# Reshaping a nanobody against the flagellar protein FliS

The target, FliS from Acidithiobacillus thiooxidans: MHHTLKQSARDQSLDSIQETDFSLMQLGLEGVVAYLTRIQNALEHRDYVAKRVAVERAEQLVQHLLLHLGAETQKAVILRLDRLYRYLLLKLARCNMFNDMEALYGCEPIIADLRLEWAIVQGERRDEDVRFSRLIDFDDMLTG

The starting nanobody, numbered sequentially along its chain: EVQLVESGGGLVQAGGSLRLSCVASGIIFPNGFMAWYRQPPGNERDWVATILGGKTAYADSVKGRFTVSRDNAKNTLYLQMNSLEPEDTATYYCWDLDNDIWGQGTLVTVSS

This is the structural model for those sequences.
Amino acid sequence: MHHTLKQSARDQSLDSIQETDFSLMQLGLEGVVAYLTRIQNALEHRDYVAKRVAVERAEQLVQHLLLHLGAETQKAVILRLDRLYRYLLLKLARCNMFNDMEALYGCEPIIADLRLEWAIVQGERRDEDVRFSRLIDFDDMLTG
Amino acid sequence: EVQLVESGGGLVQAGGSLRLSCVASGIIFPNGFMAWYRQPPGNERDWVATILGGKTAYADSVKGRFTVSRDNAKNTLYLQMNSLEPEDTATYYCWDLDNDIWGQGTLVTVSS
């Protein structure tokens, strides 16, 4: 069966995703979390100008990370990452449009899934205890 | 409007050092997300280093040789490049997330 080999040449984004890209993605996700904290604080204080700015910055960072992923990949794990980033953008849009705290809280499990998927791409062992510990610290992250 | 201007590029022999500067003509956020990228001749733009708050991250190809830092009083992001190799030859770009802007780039050429 040769039907997928020609397309795999264009789907070499995983081979081009190097250890350096993992460092960028990790620090980028920390940046997104920092903006989520700013969004939460702005919403809690009903500062809708600060909320809009923080949402726009979070969206810009997510879009930048998404561009580094490679839009033309066909590998299943890369497609799952792309979907998770786009779902994160949808949650951020709801925060901005409706001041929706539930959408904001919904970003945390998406970010946790992104960290897990990047660990799979990197070939690292799953660190489920560290991942769950970060989810349990949700209030500390969001109250910042 | 904020503009970023990179400087400090030039021709240097392998093993040498250069310090790149990225000066903002406007307000940049202290502790904000900023990064250095580079584009080797005929290749795509590659990530080099990022700074966010007190945290930094580096591409594996430059780790231990390059240091990113910033001086908020001067609105300047720095890239100290040591032990330069010919593979470091590229145009280096500065990016500021909070304003979503790129500089025009500064060319670094490392001869063997």

All structures and binding effects here were computed rather than measured, and they may be mistaken.

## 1. Positions 33, 50 and 52

We began with three mutations in the binder: phenylalanine 33 to threonine, threonine 50 to aspartate and leucine 52 to isoleucine. Phe33, in CDR1, lay against the target's Leu61, and both CDR2 residues touched its Leu27.

Predicted binding was sharply reduced, so the starting sequence remained the working design. No reliable pose emerged. Polar groups may have suited these leucines poorly, though we could not single out one mutation.

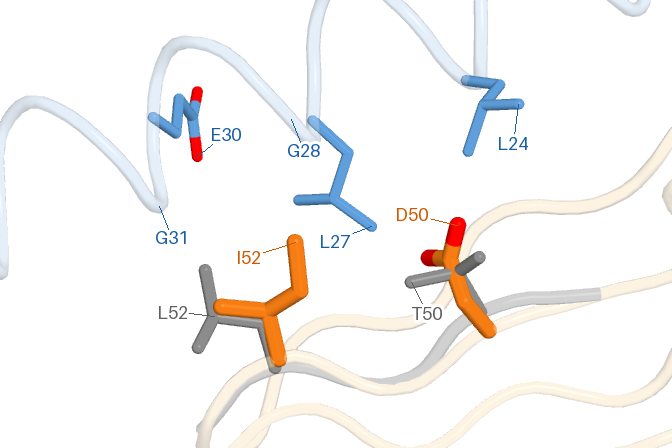
Threonine 50 to aspartate and leucine 52 to isoleucine on the earlier pose, with old side chains gray, new ones orange and target residues, including Leu24 and Leu27, blue. These views use one predicted model apiece and draw its polar contacts as dashes; the description keeps to bonds found in a majority of the models.

## 2. Position 52

Next came leucine 52 to glutamine alone, again changing a contact with the target's Leu27.

The modelled interaction got weaker, and we kept leucine. The mutant's placement was uncertain, but a polar amide was plausibly a poorer partner for a greasy surface.

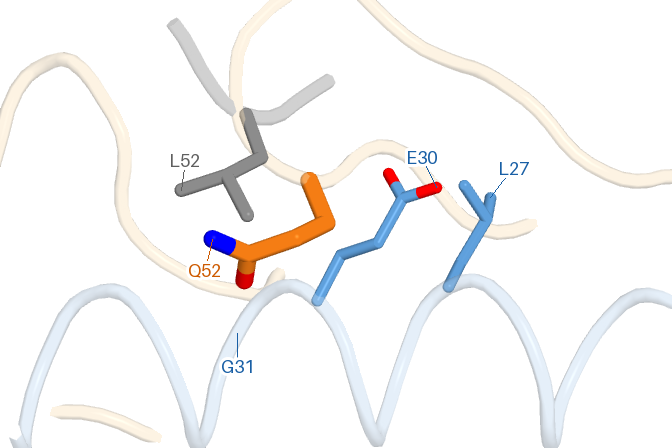
Leucine 52 to glutamine, near the target's Leu27, Glu30 and Gly31.

## 3. Positions 31, 50 and 53

This mutant combined asparagine 31 to aspartate, threonine 50 to tyrosine and glycine 53 to phenylalanine. Of the old residues, only Thr50 had a steady contact, with the target's Leu27.

It was expected to be a stronger binder and became the working design. The pose shifted. Tyr50 met the target's Leu24 and His64 and hydrogen-bonded to His64 and His68, while the binder's Tyr37 lost its bond to His64. Phe53 covered the target's Gly31, Ala34, Tyr35 and Arg38, and Asp31 made no lasting contact. The two rings probably helped by filling unused space, although all three mutations arrived together.

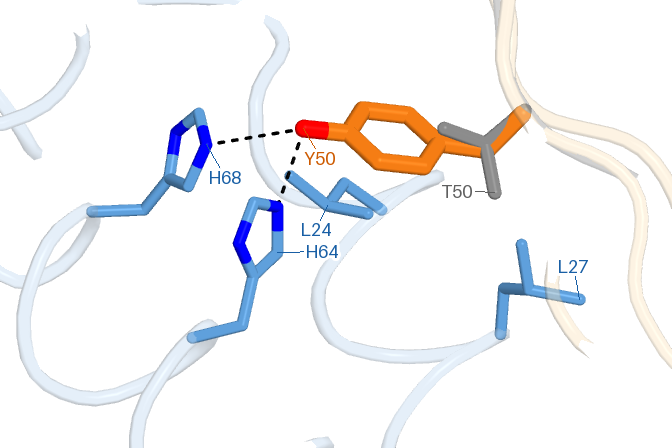
Threonine 50 to tyrosine, with the old binder laid onto the new pose, beside the target's Leu24, His64 and His68.

## 4. Position 57

Then we tried alanine 57 to leucine. This small CDR2 residue sat against the target's Ser23, Leu24 and Leu27.

The mutation was predicted to diminish binding greatly, and alanine stayed. The mutant could not be placed with confidence. I suspect that the spot was too tight for leucine.

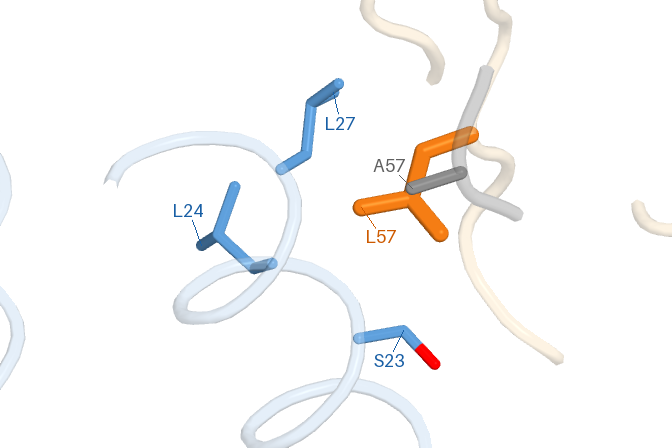
Alanine 57 to leucine, facing the target's Ser23, Leu24 and Leu27.

## 5. Position 50

Here the mutation was tyrosine 50 to asparagine. The tyrosine touched the target's Leu24 and bonded to His64 and His68.

Predicted binding fell steeply, leaving the working design as it was. There was no trustworthy pose. Asparagine can form hydrogen bonds, but it probably lacked the reach and the broad nonpolar face of tyrosine.

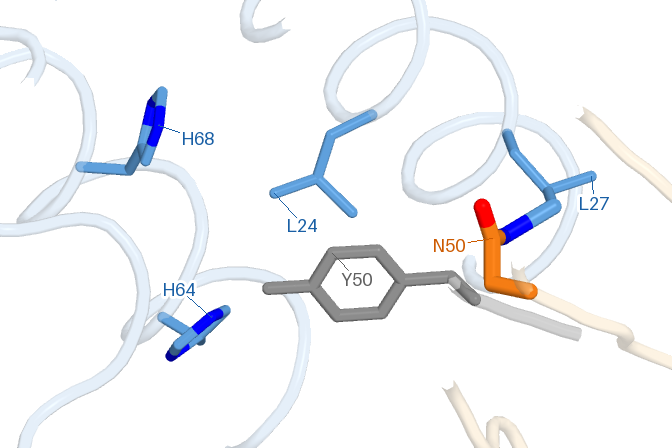
Tyrosine 50 to asparagine, near the target's Leu24, His64 and His68.

## 6. Positions 33, 97 and 100

We combined phenylalanine 33 to threonine with two CDR3 mutations, leucine 97 to aspartate and aspartate 100 to proline. Phe33 touched the target's Leu61 and His64, Leu97 touched His64, and Asp100 had no regular partner.

The modelled interaction got much weaker, and none was kept. With no dependable pose, we could only guess at the cause: two hydrophobic contacts were replaced, and proline may have distorted the loop.

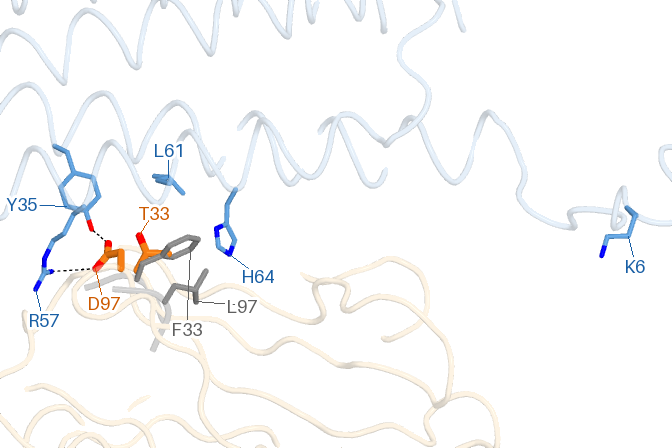
Leucine 97 to aspartate and phenylalanine 33 to threonine, with the target's Tyr35, Arg57, Leu61 and His64.

## 7. Positions 52, 98 and 100

The next mutant carried leucine 52 to histidine, aspartate 98 to serine and aspartate 100 to asparagine. Leu52 rested against the target's Leu27, Gly31 and Leu61. Asp98 hydrogen-bonded to the target's Tyr35 and formed a salt bridge with Arg57, while Asp100 held no contact.

We set it aside as a much weaker predicted binder. In a shifted pose, His52 bonded to the target's Tyr35 but left both leucines, and Tyr50 lost its bond to His68. Ser98 hydrogen-bonded to Arg57, and Asn100 stayed free. The lost hydrophobic contacts may have outweighed the new bond.

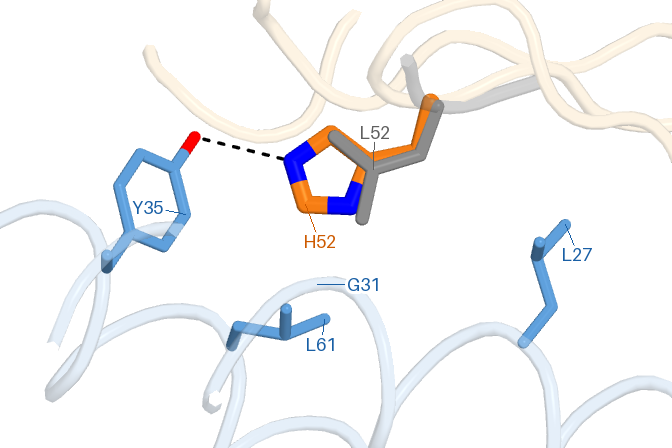
Leucine 52 to histidine, among the target's Leu27, Gly31, Tyr35 and Leu61.

## 8. Positions 30, 33 and 98

Aspartate 98 to serine appeared again, now with proline 30 to glycine and phenylalanine 33 to methionine. Pro30 had no steady partner, Phe33 met the target's Leu61 and His64, and Asp98 engaged its Tyr35 and Arg57.

Together they were predicted to boost binding, and this became the working design. Met33 lay against the target's Leu27 and Leu61. Ser98 hydrogen-bonded to Arg57 and, through the backbone, to Gln60. Gly30 only grazed Arg57, but the binder's Asp31 gained salt bridges to Arg38 and Arg57 and a backbone bond to Tyr35. Perhaps a more flexible CDR1 settled closer, though no mutation was isolated.

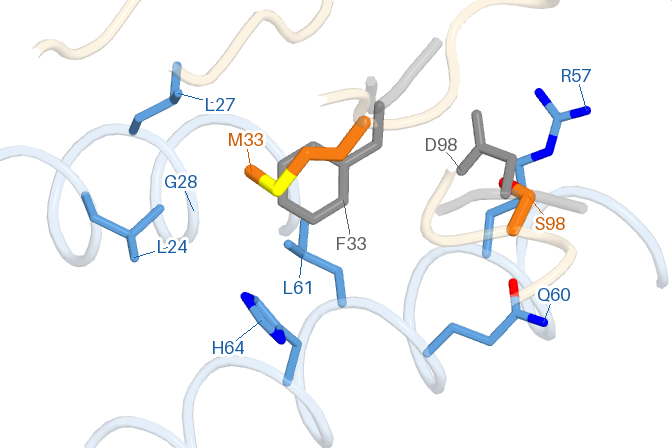
Phenylalanine 33 to methionine and aspartate 98 to serine, with the target's Leu27, Arg57, Gln60 and Leu61.

## 9. Position 29

We then made phenylalanine 29 to aspartate, at a CDR1 position that had no steady contact in the working design.

Predicted binding was improved, and we carried the mutant forward. Asp29 formed salt bridges with the target's Arg38 and Arg57 and a hydrogen bond with Tyr35, while the binder's Asp31 gave up its links to those last two. An idle ring had become a negative charge between two positive ones, which likely explained the gain.

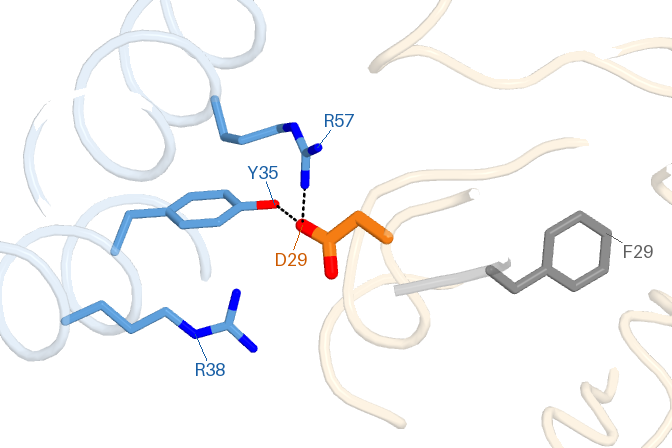
Phenylalanine 29 to aspartate, with the old binder laid onto the new pose, by the target's Tyr35, Arg38 and Arg57.

## 10. Positions 30, 50 and 53

This mutant had glycine 30 to proline, tyrosine 50 to threonine and phenylalanine 53 to aspartate. Gly30 was free of the target, Tyr50 bonded to its two histidines, and Phe53 covered the patch from its Gly31 to Arg38.

The modelled interaction weakened greatly, so we dropped all three. The pose moved, and neither Pro30 nor Asp53 held a contact. Thr50 touched only the target's Leu24 and Leu27. The binder's Tyr37 took over the histidine bonds, apparently without making up for two missing rings.

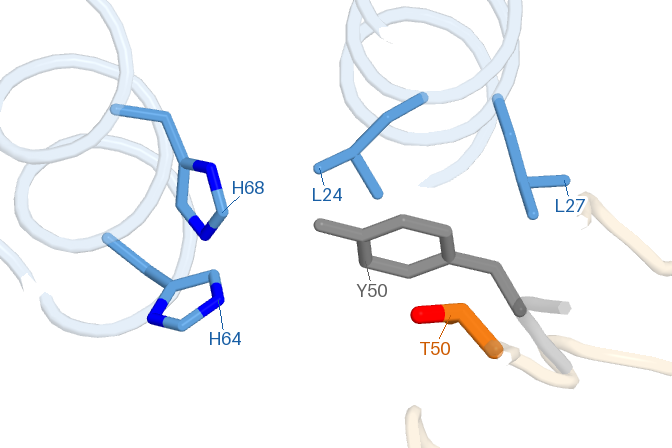
Tyrosine 50 to threonine, near the target's Leu24, Leu27, His64 and His68.

## 11. Position 52

What about leucine 52 to phenylalanine? The leucine fitted among the target's Leu27, Gly31 and Leu61.

This was expected to be a far weaker binder, and leucine was retained. Phe52 reached the target's Tyr35 instead of Leu61, and the neighbouring Phe53 lost touch with Gly31. Since every replacement here had fared worse, shape seemed to matter as well as hydrophobicity.

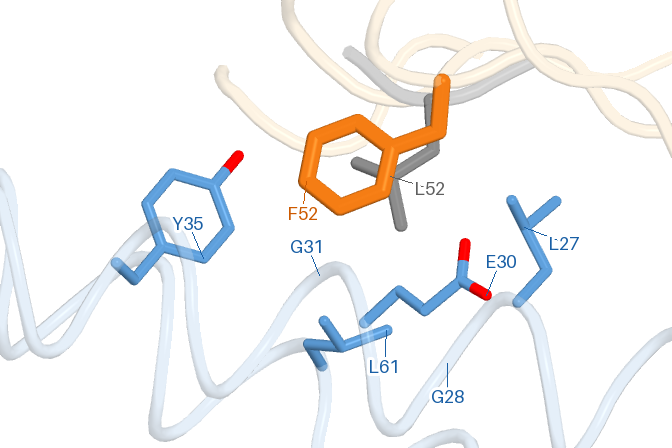
Leucine 52 to phenylalanine, among the target's Leu27, Gly31, Tyr35 and Leu61.

## 12. Position 50

We tried tyrosine 50 to aspartate, replacing the ring that spanned the target's Leu24, His64 and His68.

Predicted binding was heavily reduced, and tyrosine stayed. Asp50 merely brushed the target's Leu24 and Leu27. It was probably too short for the histidines and left a charge beside nonpolar residues.

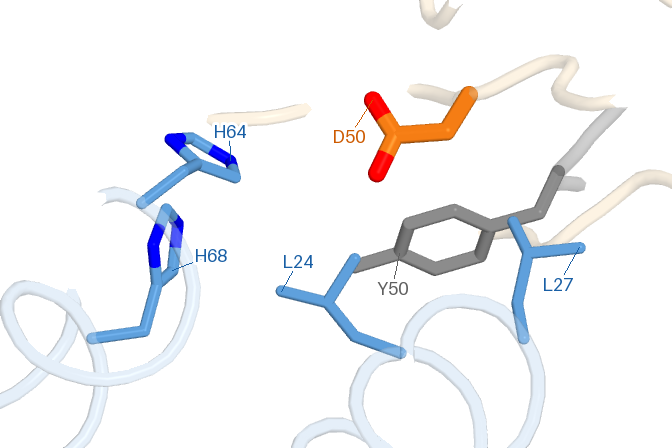
Tyrosine 50 to aspartate, with the target's Leu24, Leu27, His64 and His68.

## 13. Positions 31, 53 and 98

Next were aspartate 31 to threonine, phenylalanine 53 to proline and serine 98 to leucine. Asp31 paired with the target's Arg38, Phe53 covered its Gly31 patch, and Ser98 bonded to Arg57 and Gln60.

The set was predicted to diminish binding severely and was discarded. No convincing pose was found. A charge, a ring and a hydroxyl had all gone, and any of those losses might have mattered.

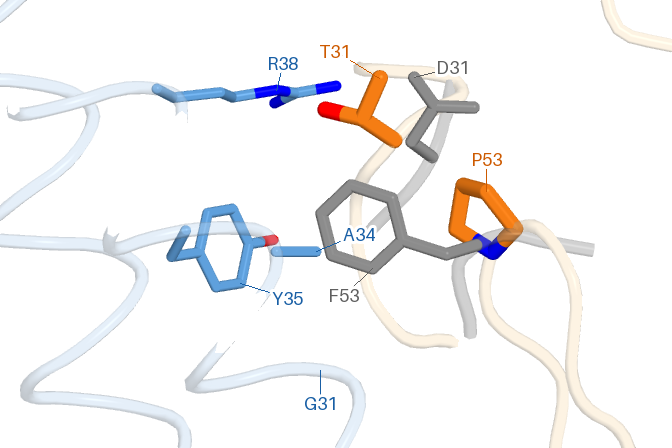
Phenylalanine 53 to proline and aspartate 31 to threonine on the earlier pose, by the target's Gly31, Ala34, Tyr35 and Arg38.

## 14. Position 50

With tyrosine 50 to histidine, another ring took the place of the one bonded to the target's His64 and His68.

The modelled interaction became far weaker, and the working design stood. His50 touched the target's Leu24 but bonded to neither histidine, and the binder's Met33, Trp47 and Ala57 each lost a leucine contact. Aromatic character alone seemed insufficient without tyrosine's length and hydroxyl.

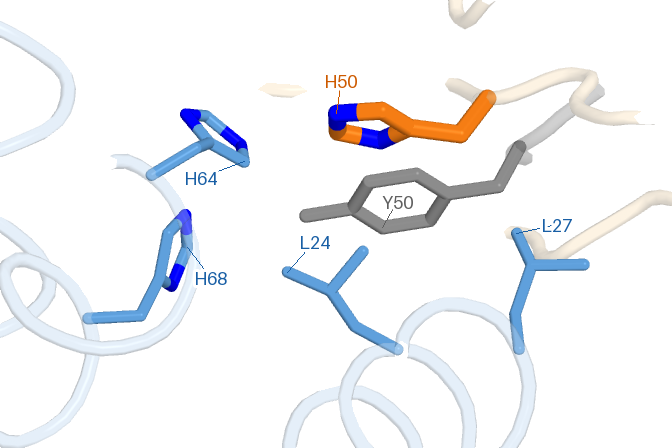
Tyrosine 50 to histidine, beside the target's Leu24, His64 and His68.

## 15. Positions 50, 53 and 98

Here we combined tyrosine 50 to threonine, phenylalanine 53 to glycine and serine 98 to glutamate. The old residues engaged the target's histidines, its Gly31 patch, and its Arg57 and Gln60, respectively.

We expected a much weaker binder from the prediction and kept none of them. The pose shifted, with Thr50 touching only the target's Leu27 and Gly53 holding no contact. Glu98 lay against Arg57 without a salt bridge, and Asp31 lost its bridge to Arg38. Removing both rings may again have loosened the fit.

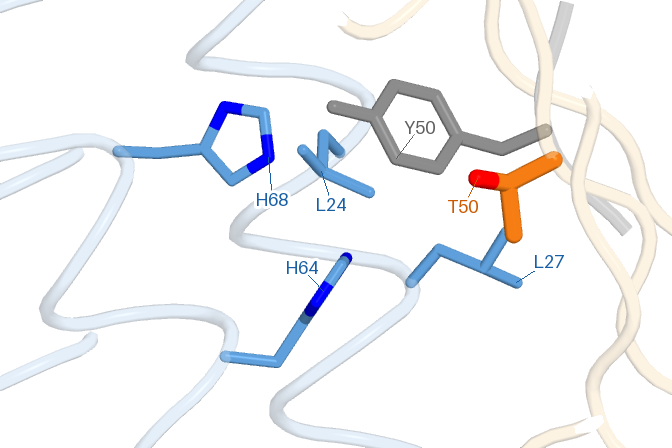
Tyrosine 50 to threonine, shown with the target's Leu24, Leu27, His64 and His68.

## 16. Position 95

We also made tryptophan 95 to threonine, at the base of CDR3, where the ring leaned on the target's His64.

Predicted binding was reduced, so tryptophan remained. Thr95 made no steady contact. The binder's Met33 and Leu97 now touched His64, but Leu97 left Gln60 and Leu61, suggesting that the large ring had also supported its neighbours.

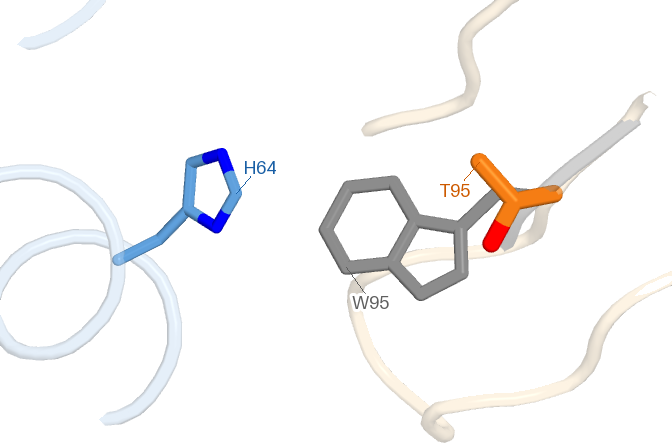
Tryptophan 95 to threonine, next to the target's His64.

## What this target wants

The best design was mutant 9, which carried the mutations from mutants 3 and 8 as well. It had a confidently modelled interface and was predicted to bind far more strongly than the start.

Its sequence: EVQLVESGGGLVQAGGSLRLSCVASGIIDGDGMMAWYRQPPGNERDWVAYILFGKTAYADSVKGRFTVSRDNAKNTLYLQMNSLEPEDTATYYCWDLSNDIWGQGTLVTVSS

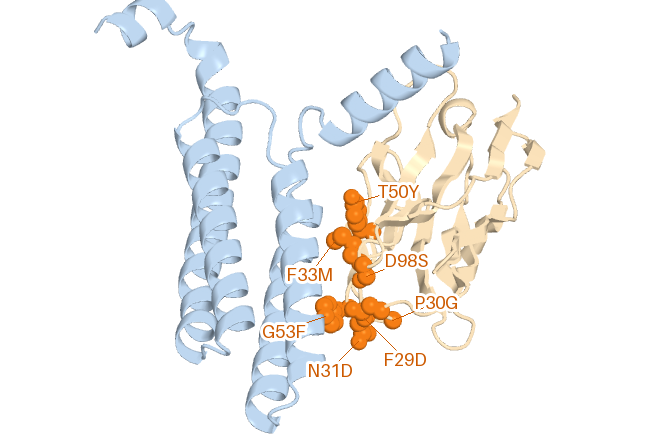
The final complex, with the target pale blue, the binder pale orange and side chains that differ from the start as orange spheres.

The predictions favored a close hydrophobic fit over the target's Leu24, Leu27 and Leu61, supplied by the binder's Met33, Trp47, Leu52 and Leu97, with a small alanine at 57. They favored tyrosine at 50 to reach the target's His64 and His68, and tryptophan at 95 against His64. Phenylalanine at 53 suited the patch around the target's Gly31, although it was never tested alone.

Toward the target's Arg38 and Arg57, they favored an acidic side chain at binder position 29, accompanied in the best design by Asp31 and a hydrogen-bonding Ser98. They argued against shorter residues at 50, polar or bulkier ones at 52, extra bulk at 57 and loss of the ring at 95.